# Mutating a minibinder against a Marinomonas anti-sigma factor antagonist

The target is an anti-sigma factor antagonist from an unclassified Marinomonas.

Target sequence: MIMQTQYDEKKHALVIQIEGRFDFSCHKAFKDAYSSVESNCKFELDMTKVTYVDSSALGMLLLLRDYAGGDQGEIVLSHCNDAVEKILRIANFDRLFSLH

Starting minibinder: NNNEEESEEEREKREKEELIEFLKESIEALERIIAELKEGDEDEEYIKQMEEALKAQKDELEEVENQ

All structures and binding outcomes here come from computation, not measurement.

## Round 1: F22T/Y46D

What happens when two binder aromatics become small and polar? Phe22 rests against the target's Phe24, Ser56, Gly59, Met60 and Leu63, while Tyr46 lies on its Arg95 and hydrogen-bonds to its Asn92 backbone.

Predicted affinity decreases sharply, and no reliable complex emerges. Threonine and aspartate probably cannot cover the surface the rings did. The starting design remains the template.

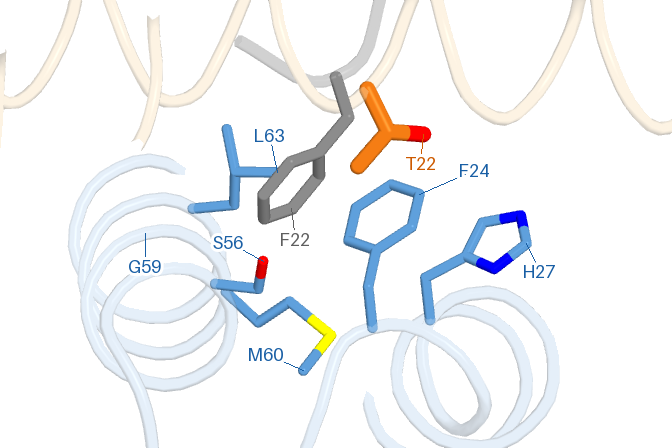
F22T near the target's Phe24, Met60 and Leu63, with the old side chain gray, the new one orange and target residues blue. Throughout, dashed lines are the polar contacts of just the one model drawn; the text counts only contacts that most of the models share.

## Round 2: E18V/I33F

Does more hydrophobic character pay? Binder Glu18 touches the target's Phe24, and Ile33 meets its Arg65 and Leu96.

The pair is predicted to be harmful and is dropped. With the binder's placement uncertain, the cause is unclear, though a rigid ring may fit poorly in isoleucine's space.

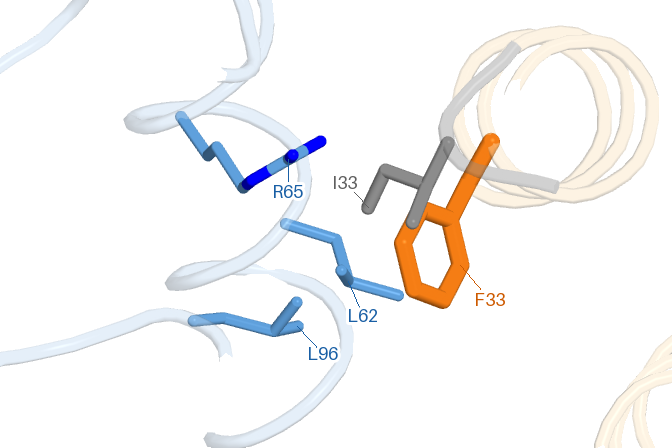
I33F beside the target's Leu62, Arg65 and Leu96.

## Round 3: E18V/E25S/R32L/D43V

Can the binder spare these charges? Glu18 and Glu25 touch the target's Phe24 and Leu63, respectively, while Arg32 and Asp43 form salt bridges with its Asp66 and Arg95.

The variant comes out far behind in the prediction, with no dependable binding arrangement. Leucine and valine cannot form salt bridges, which may explain part of the loss.

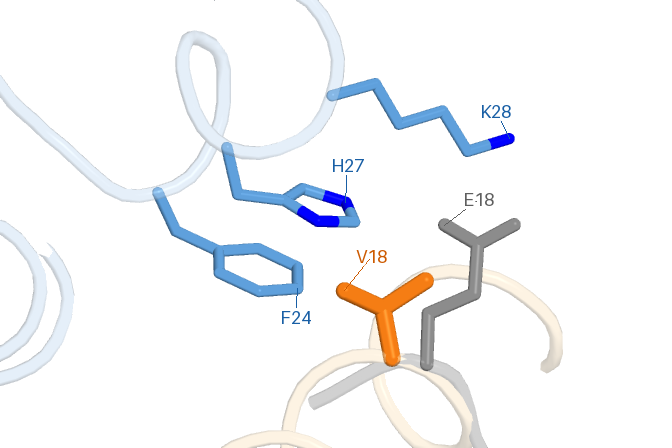
E18V, overlaid on the template's pose, near the target's Phe24, His27 and Lys28.

## Round 4: L19F/R32Y/D43Y/Y46V

What if the binder's aromatics are redistributed? Leu19 touches the target's Phe24, Arg32 pairs with its Asp66, and Asp43 and Tyr46 both engage its Arg95.

Predicted binding is greatly reduced, and the model finds no convincing fit. The new rings presumably cannot make up for lost charge pairs and a smaller residue 46. The template stands.

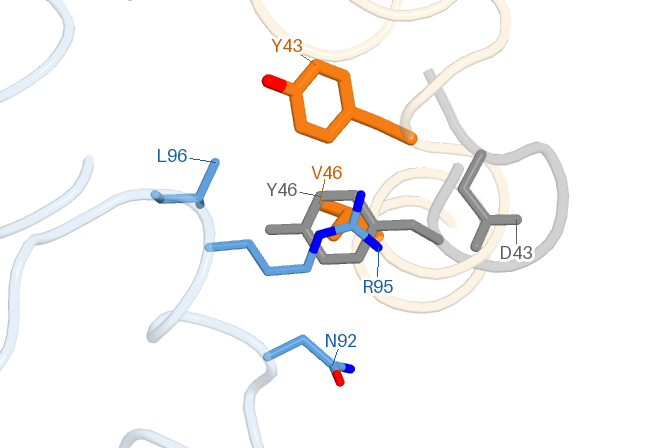
Y46V and D43Y, overlaid on the template's pose, by the target's Asn92, Arg95 and Leu96.

## Round 5: S26L/E36R

How do a larger side chain and a charge reversal fare? Binder Ser26 faces the target's Gly59, and Glu36 forms a salt bridge with its Arg65.

Predicted affinity increases substantially, and this becomes the template. Leu26 reaches the target's Leu62 as well as Gly59, and Arg36 pairs with its Asp71. Binder Glu25 gains a salt bridge to the target's Lys31, while Glu18 and Gln49 stop packing against its Phe24 and Asn92. Glycine has no side chain, so leucine plausibly fills space that serine left empty, although either mutation could drive the gain.

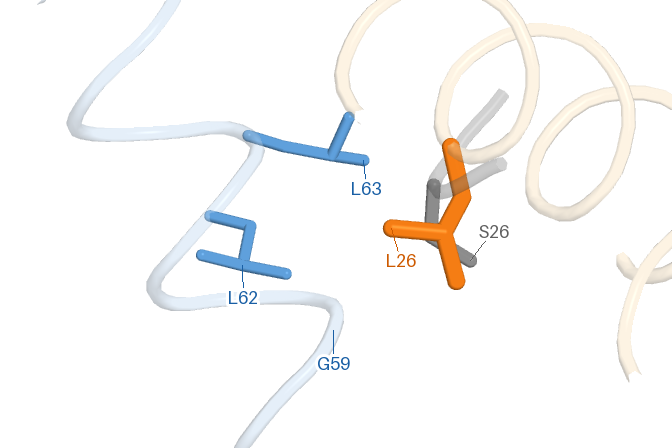
S26L against the target's Gly59, Leu62 and Leu63.

## Round 6: E18W/L19F/R32Q/Y46D

Can rings added on the first helix accompany polar swaps elsewhere? Binder Glu18 now hydrogen-bonds to the target's His27. Leu19 touches the target's Phe24, Arg32 pairs with its Asp66, and Tyr46 lies on its Asn92 and Arg95.

The set is predicted to be strongly deleterious and yields no trustworthy complex. Losing Arg32's charge and Tyr46's ring may both contribute.

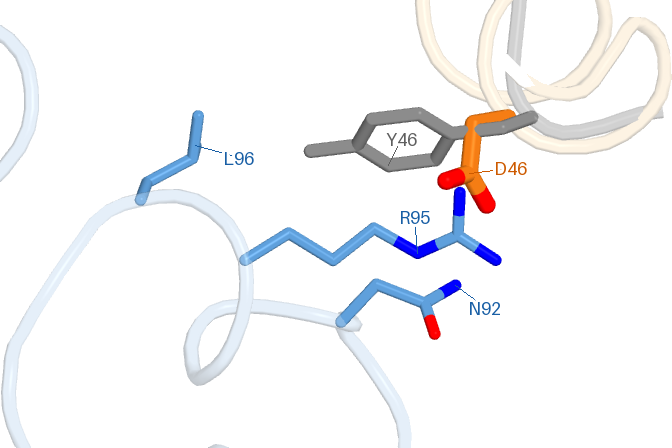
Y46D, overlaid on the template's pose, near the target's Asn92, Arg95 and Leu96.

## Round 7: L26Y/A29L

Is there room for more bulk mid-helix? Binder Leu26 covers the target's Gly59 and Leu62, and Ala29 touches its Asp66.

This variant comes out behind in the prediction. Tyr26 keeps the same partners, and Leu29 reaches the target's Leu62, Leu63 and Asp66. However, binder Leu30 loses the target's Leu62, and Arg36 loses its bridge to Asp71. The added bulk may prop the helix away from the surface.

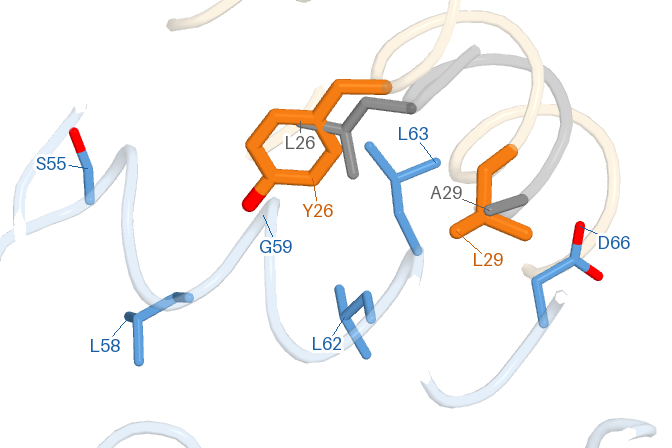
L26Y and A29L around the target's Gly59, Leu62, Leu63 and Asp66.

## Round 8: F22L/R32I/E42Q/Y46W

What about resizing both aromatics while removing charges? Binder Phe22 sits on the target's Phe24, Gly59, Met60 and Leu63, and Tyr46 on its Asn92 and Arg95. Arg32 and Glu42 pair with the target's Asp66 and Arg95.

Predicted affinity decreases steeply, leaving the binding geometry unresolved. Altered shape and missing salt bridges are both plausible causes.

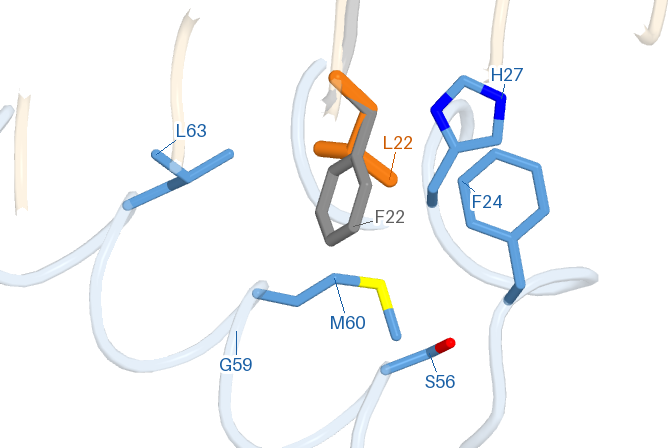
F22L, overlaid on the template's pose, among the target's Phe24, Gly59, Met60 and Leu63.

## Round 9: F22Y/Q49E

Do two conservative swaps matter? Binder Phe22 occupies the patch around the target's Met60, and Gln49 hydrogen-bonds to its Asn92.

They are predicted to be very harmful, and no credible complex forms in the model. Tyrosine may bury a hydroxyl among nonpolar groups, while glutamate cannot donate a hydrogen bond as glutamine can. Either could be responsible.

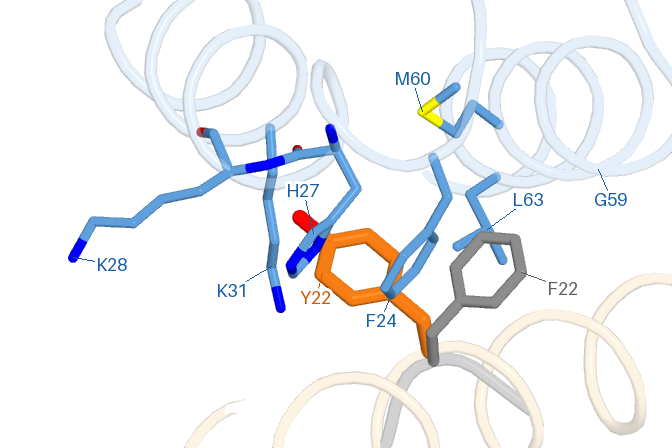
F22Y, overlaid on the template's pose, near the target's Phe24, Met60 and Leu63.

## Round 10: L19I/L26M/D43Y/Y46W

Will different hydrophobic shapes serve? Binder Leu19 touches the target's Phe24, Leu26 covers its Gly59 and Leu62, and Asp43 and Tyr46 meet its Arg95.

Predicted binding is much reduced, with no clear docking position. Two bulky replacements may crowd the target's Arg95 while depriving it of an acidic partner. The round 5 template stays.

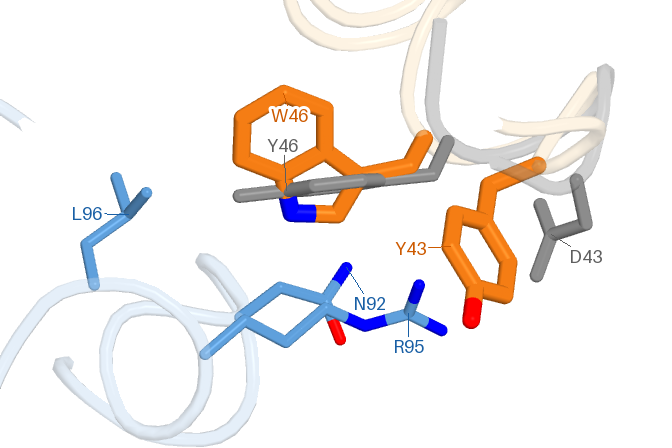
Y46W and D43Y, overlaid on the template's pose, beside the target's Asn92, Arg95 and Leu96.

## Round 11: F22W/L26V

Can one binder residue grow while its neighbor shrinks? Phe22 and Leu26 share the target's Gly59, with Phe22 also on its Phe24, Met60 and Leu63, and Leu26 on its Leu62.

The variant falls far behind in the prediction. Trp22 adds the target's His27 and Ser56, while Val26 trades its Leu62 for Leu63. The target's Lys28 pairs with binder Glu18 but also sits near the like-charged Arg14. Wider contact need not mean a better fit: tryptophan may be too large, or valine too short.

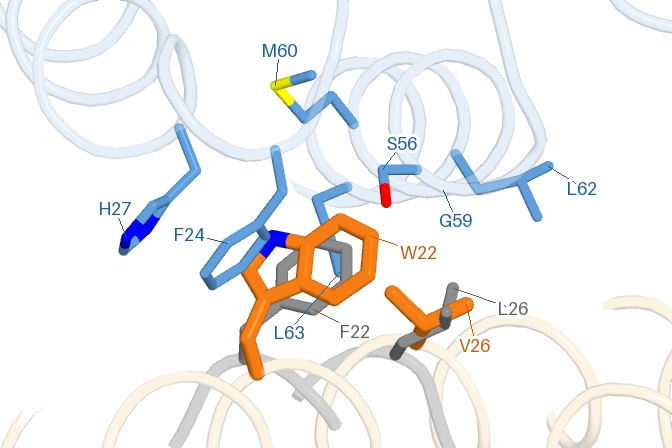
F22W and L26V against the target's Phe24, His27, Gly59, Leu62 and Leu63.

## Round 12: F22I/L26Y/I33Y/Y46E

What if the rings move along the binder? Phe22 and Leu26 cover the area around the target's Gly59, Ile33 only grazes its Leu62 and Arg65, and Tyr46 lies on its Asn92 and Arg95.

The combination is predicted to be highly deleterious, and the model cannot settle on a placement. Reshaping so much of the packing at once probably spoils the fit.

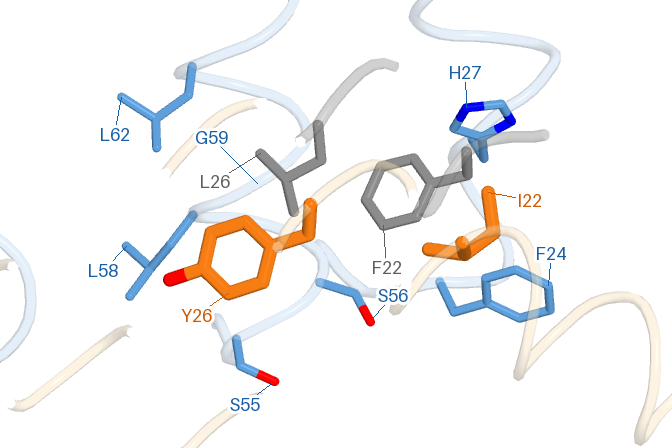
F22I and L26Y near the target's Phe24, Gly59 and Leu62.

## Round 13: L19R/D41G

How do an arginine and a loop glycine fare? Binder Leu19 touches the target's Phe24, while Asp41 has no lasting contact with the target.

Predicted binding is essentially unchanged, so the template stays. Arg19 still leans on the target's Phe24, presumably through its hydrocarbon stem, and hydrogen-bonds to its Ser56. Binder Glu21 gains a bridge to the target's Lys31, and Gly41 stays clear of the interface. The new polar contacts may only repay the cost of shedding water.

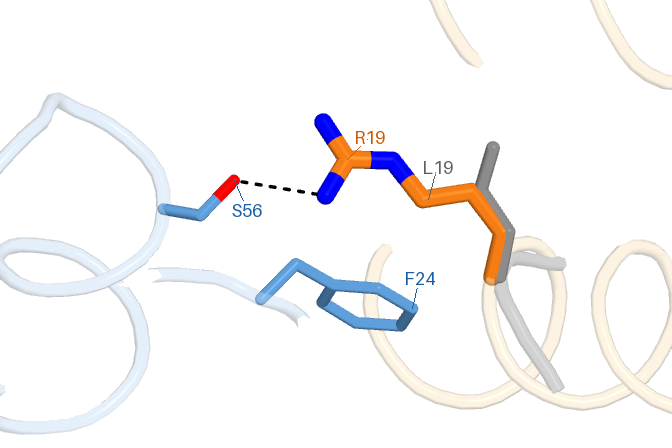
L19R beside the target's Phe24 and Ser56.

## Round 14: L19R/G40K/D41G/Y46F

What if that pair returns with two more mutations? Binder Leu19 touches the target's Phe24, Gly40 and Asp41 lack steady partners, and Tyr46 lies on the target's Asn92 and Arg95.

Predicted affinity increases, and all four mutations enter the template. Lys40 forms a salt bridge with the target's Asp71, and Phe46 extends the ring's contacts to its Leu96. Arg19 again reaches the target's Ser56, while Ile33 and Arg36 settle against its Leu62 and Asp71. Since L19R/D41G is predicted to be neutral, the gain likely comes from the added charge pair, the less polar ring, or both.

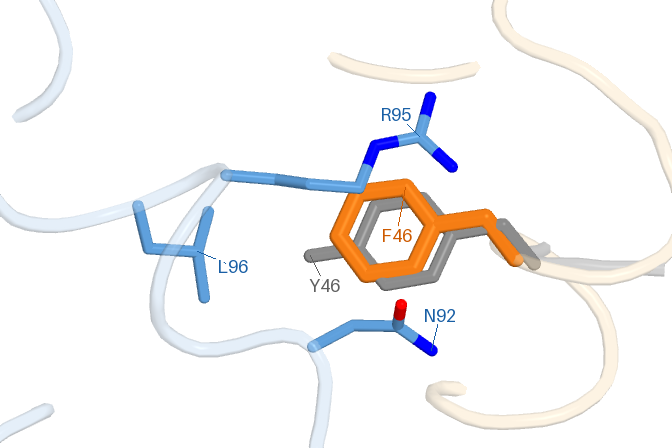
Y46F against the target's Asn92, Arg95 and Leu96.

## Round 15: R19M/L30Y/K40E/E42D

How does a charge reversal fare alongside three subtler swaps? Binder Arg19 contacts the target's Phe24 and Ser56, Leu30 touches its Leu62, and Lys40 and Glu42 pair with its Asp71 and Arg95.

Predicted binding is reduced. Tyr30 and Asp42 keep their partners, but Met19 loses the hydrogen bond to the target's Ser56, and Glu40 puts a negative charge beside its Asp71. That repulsion is the likeliest cause, though it is not tested alone.

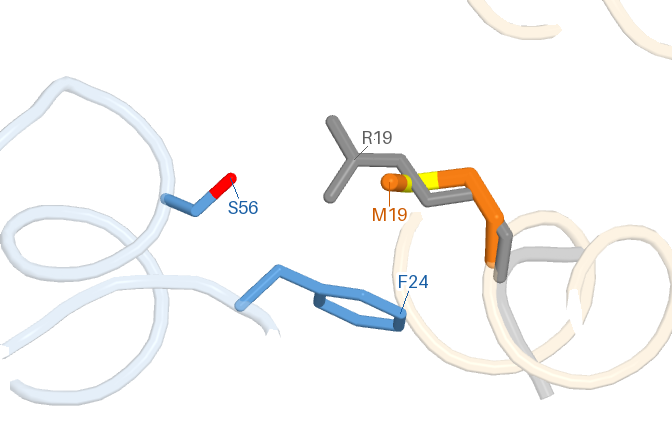
R19M near the target's Phe24 and Ser56.

## Round 16: E25V/I33E/E42Y/F46D

Can acidic and hydrophobic residues trade roles? Binder Glu25 and Glu42 pair with the target's Lys31 and Arg95, Ile33 touches its Leu62, and Phe46 covers its Asn92, Arg95 and Leu96.

Predicted affinity decreases drastically, with no well-defined complex. The swaps remove salt-bridging groups and put acids where leucines were packed against, probably a poor match on both counts.

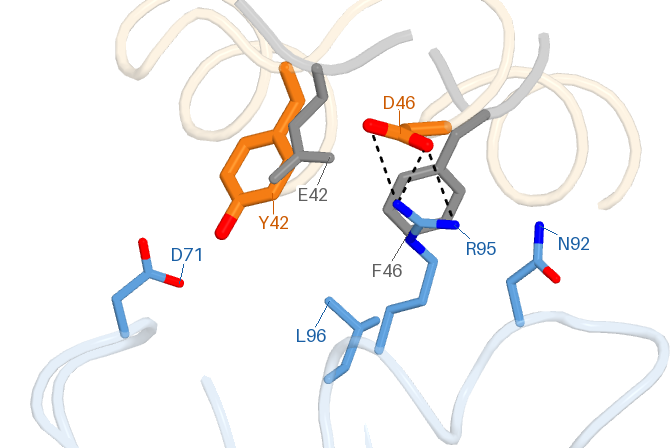
F46D and E42Y near the target's Asn92, Arg95 and Leu96.

## What the target wants

The best design is the round 14 template, L19R/S26L/E36R/G40K/D41G/Y46F. It has a confidently modelled interface and comes out far ahead of the start in the prediction.

Final sequence: NNNEEESEEEREKREKEERIEFLKELIEALERIIARLKEKGEDEEFIKQMEEALKAQKDELEEVENQ

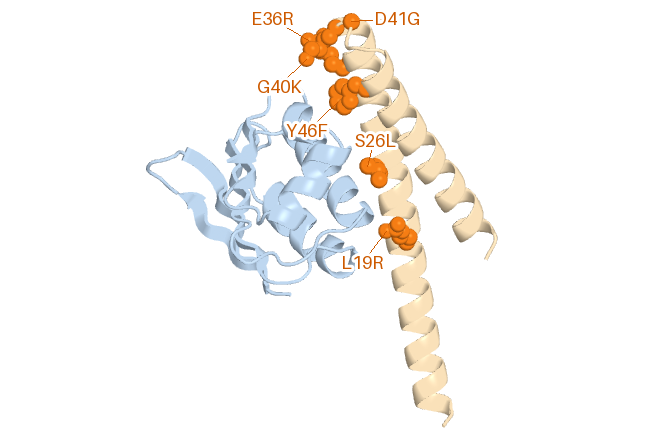
The final complex, with the target pale blue, the binder pale orange and side chains that differ from the start as orange spheres.

The predictions favor a closely fitted hydrophobic stripe on the binder's first helix. Phe22 covers the target's Phe24, Gly59, Met60 and Leu63, Leu26 spans its Gly59, Leu62 and Leu63, and Leu30 and Ile33 meet its Leu62, with a small Ala29 alongside. On the second helix, they favor Phe46 against the target's Asn92, Arg95 and Leu96, with Gln49 hydrogen-bonding to its Asn92 and Ile90 backbone.

Around this core, they favor complementary charges: binder Arg32 for the target's Asp66, Arg36 and Lys40 for its Asp71, Glu25 for its Lys31, and acids at 42 and 43 for its Arg95. Binder position 19 appears to accept leucine or arginine.

The predictions argue against replacing Phe22 or Leu26, putting an acid at 40 or 46, and exchanging salt bridges for hydrophobic bulk. Every mutation was tried in combination, so these preferences for individual positions remain inferences.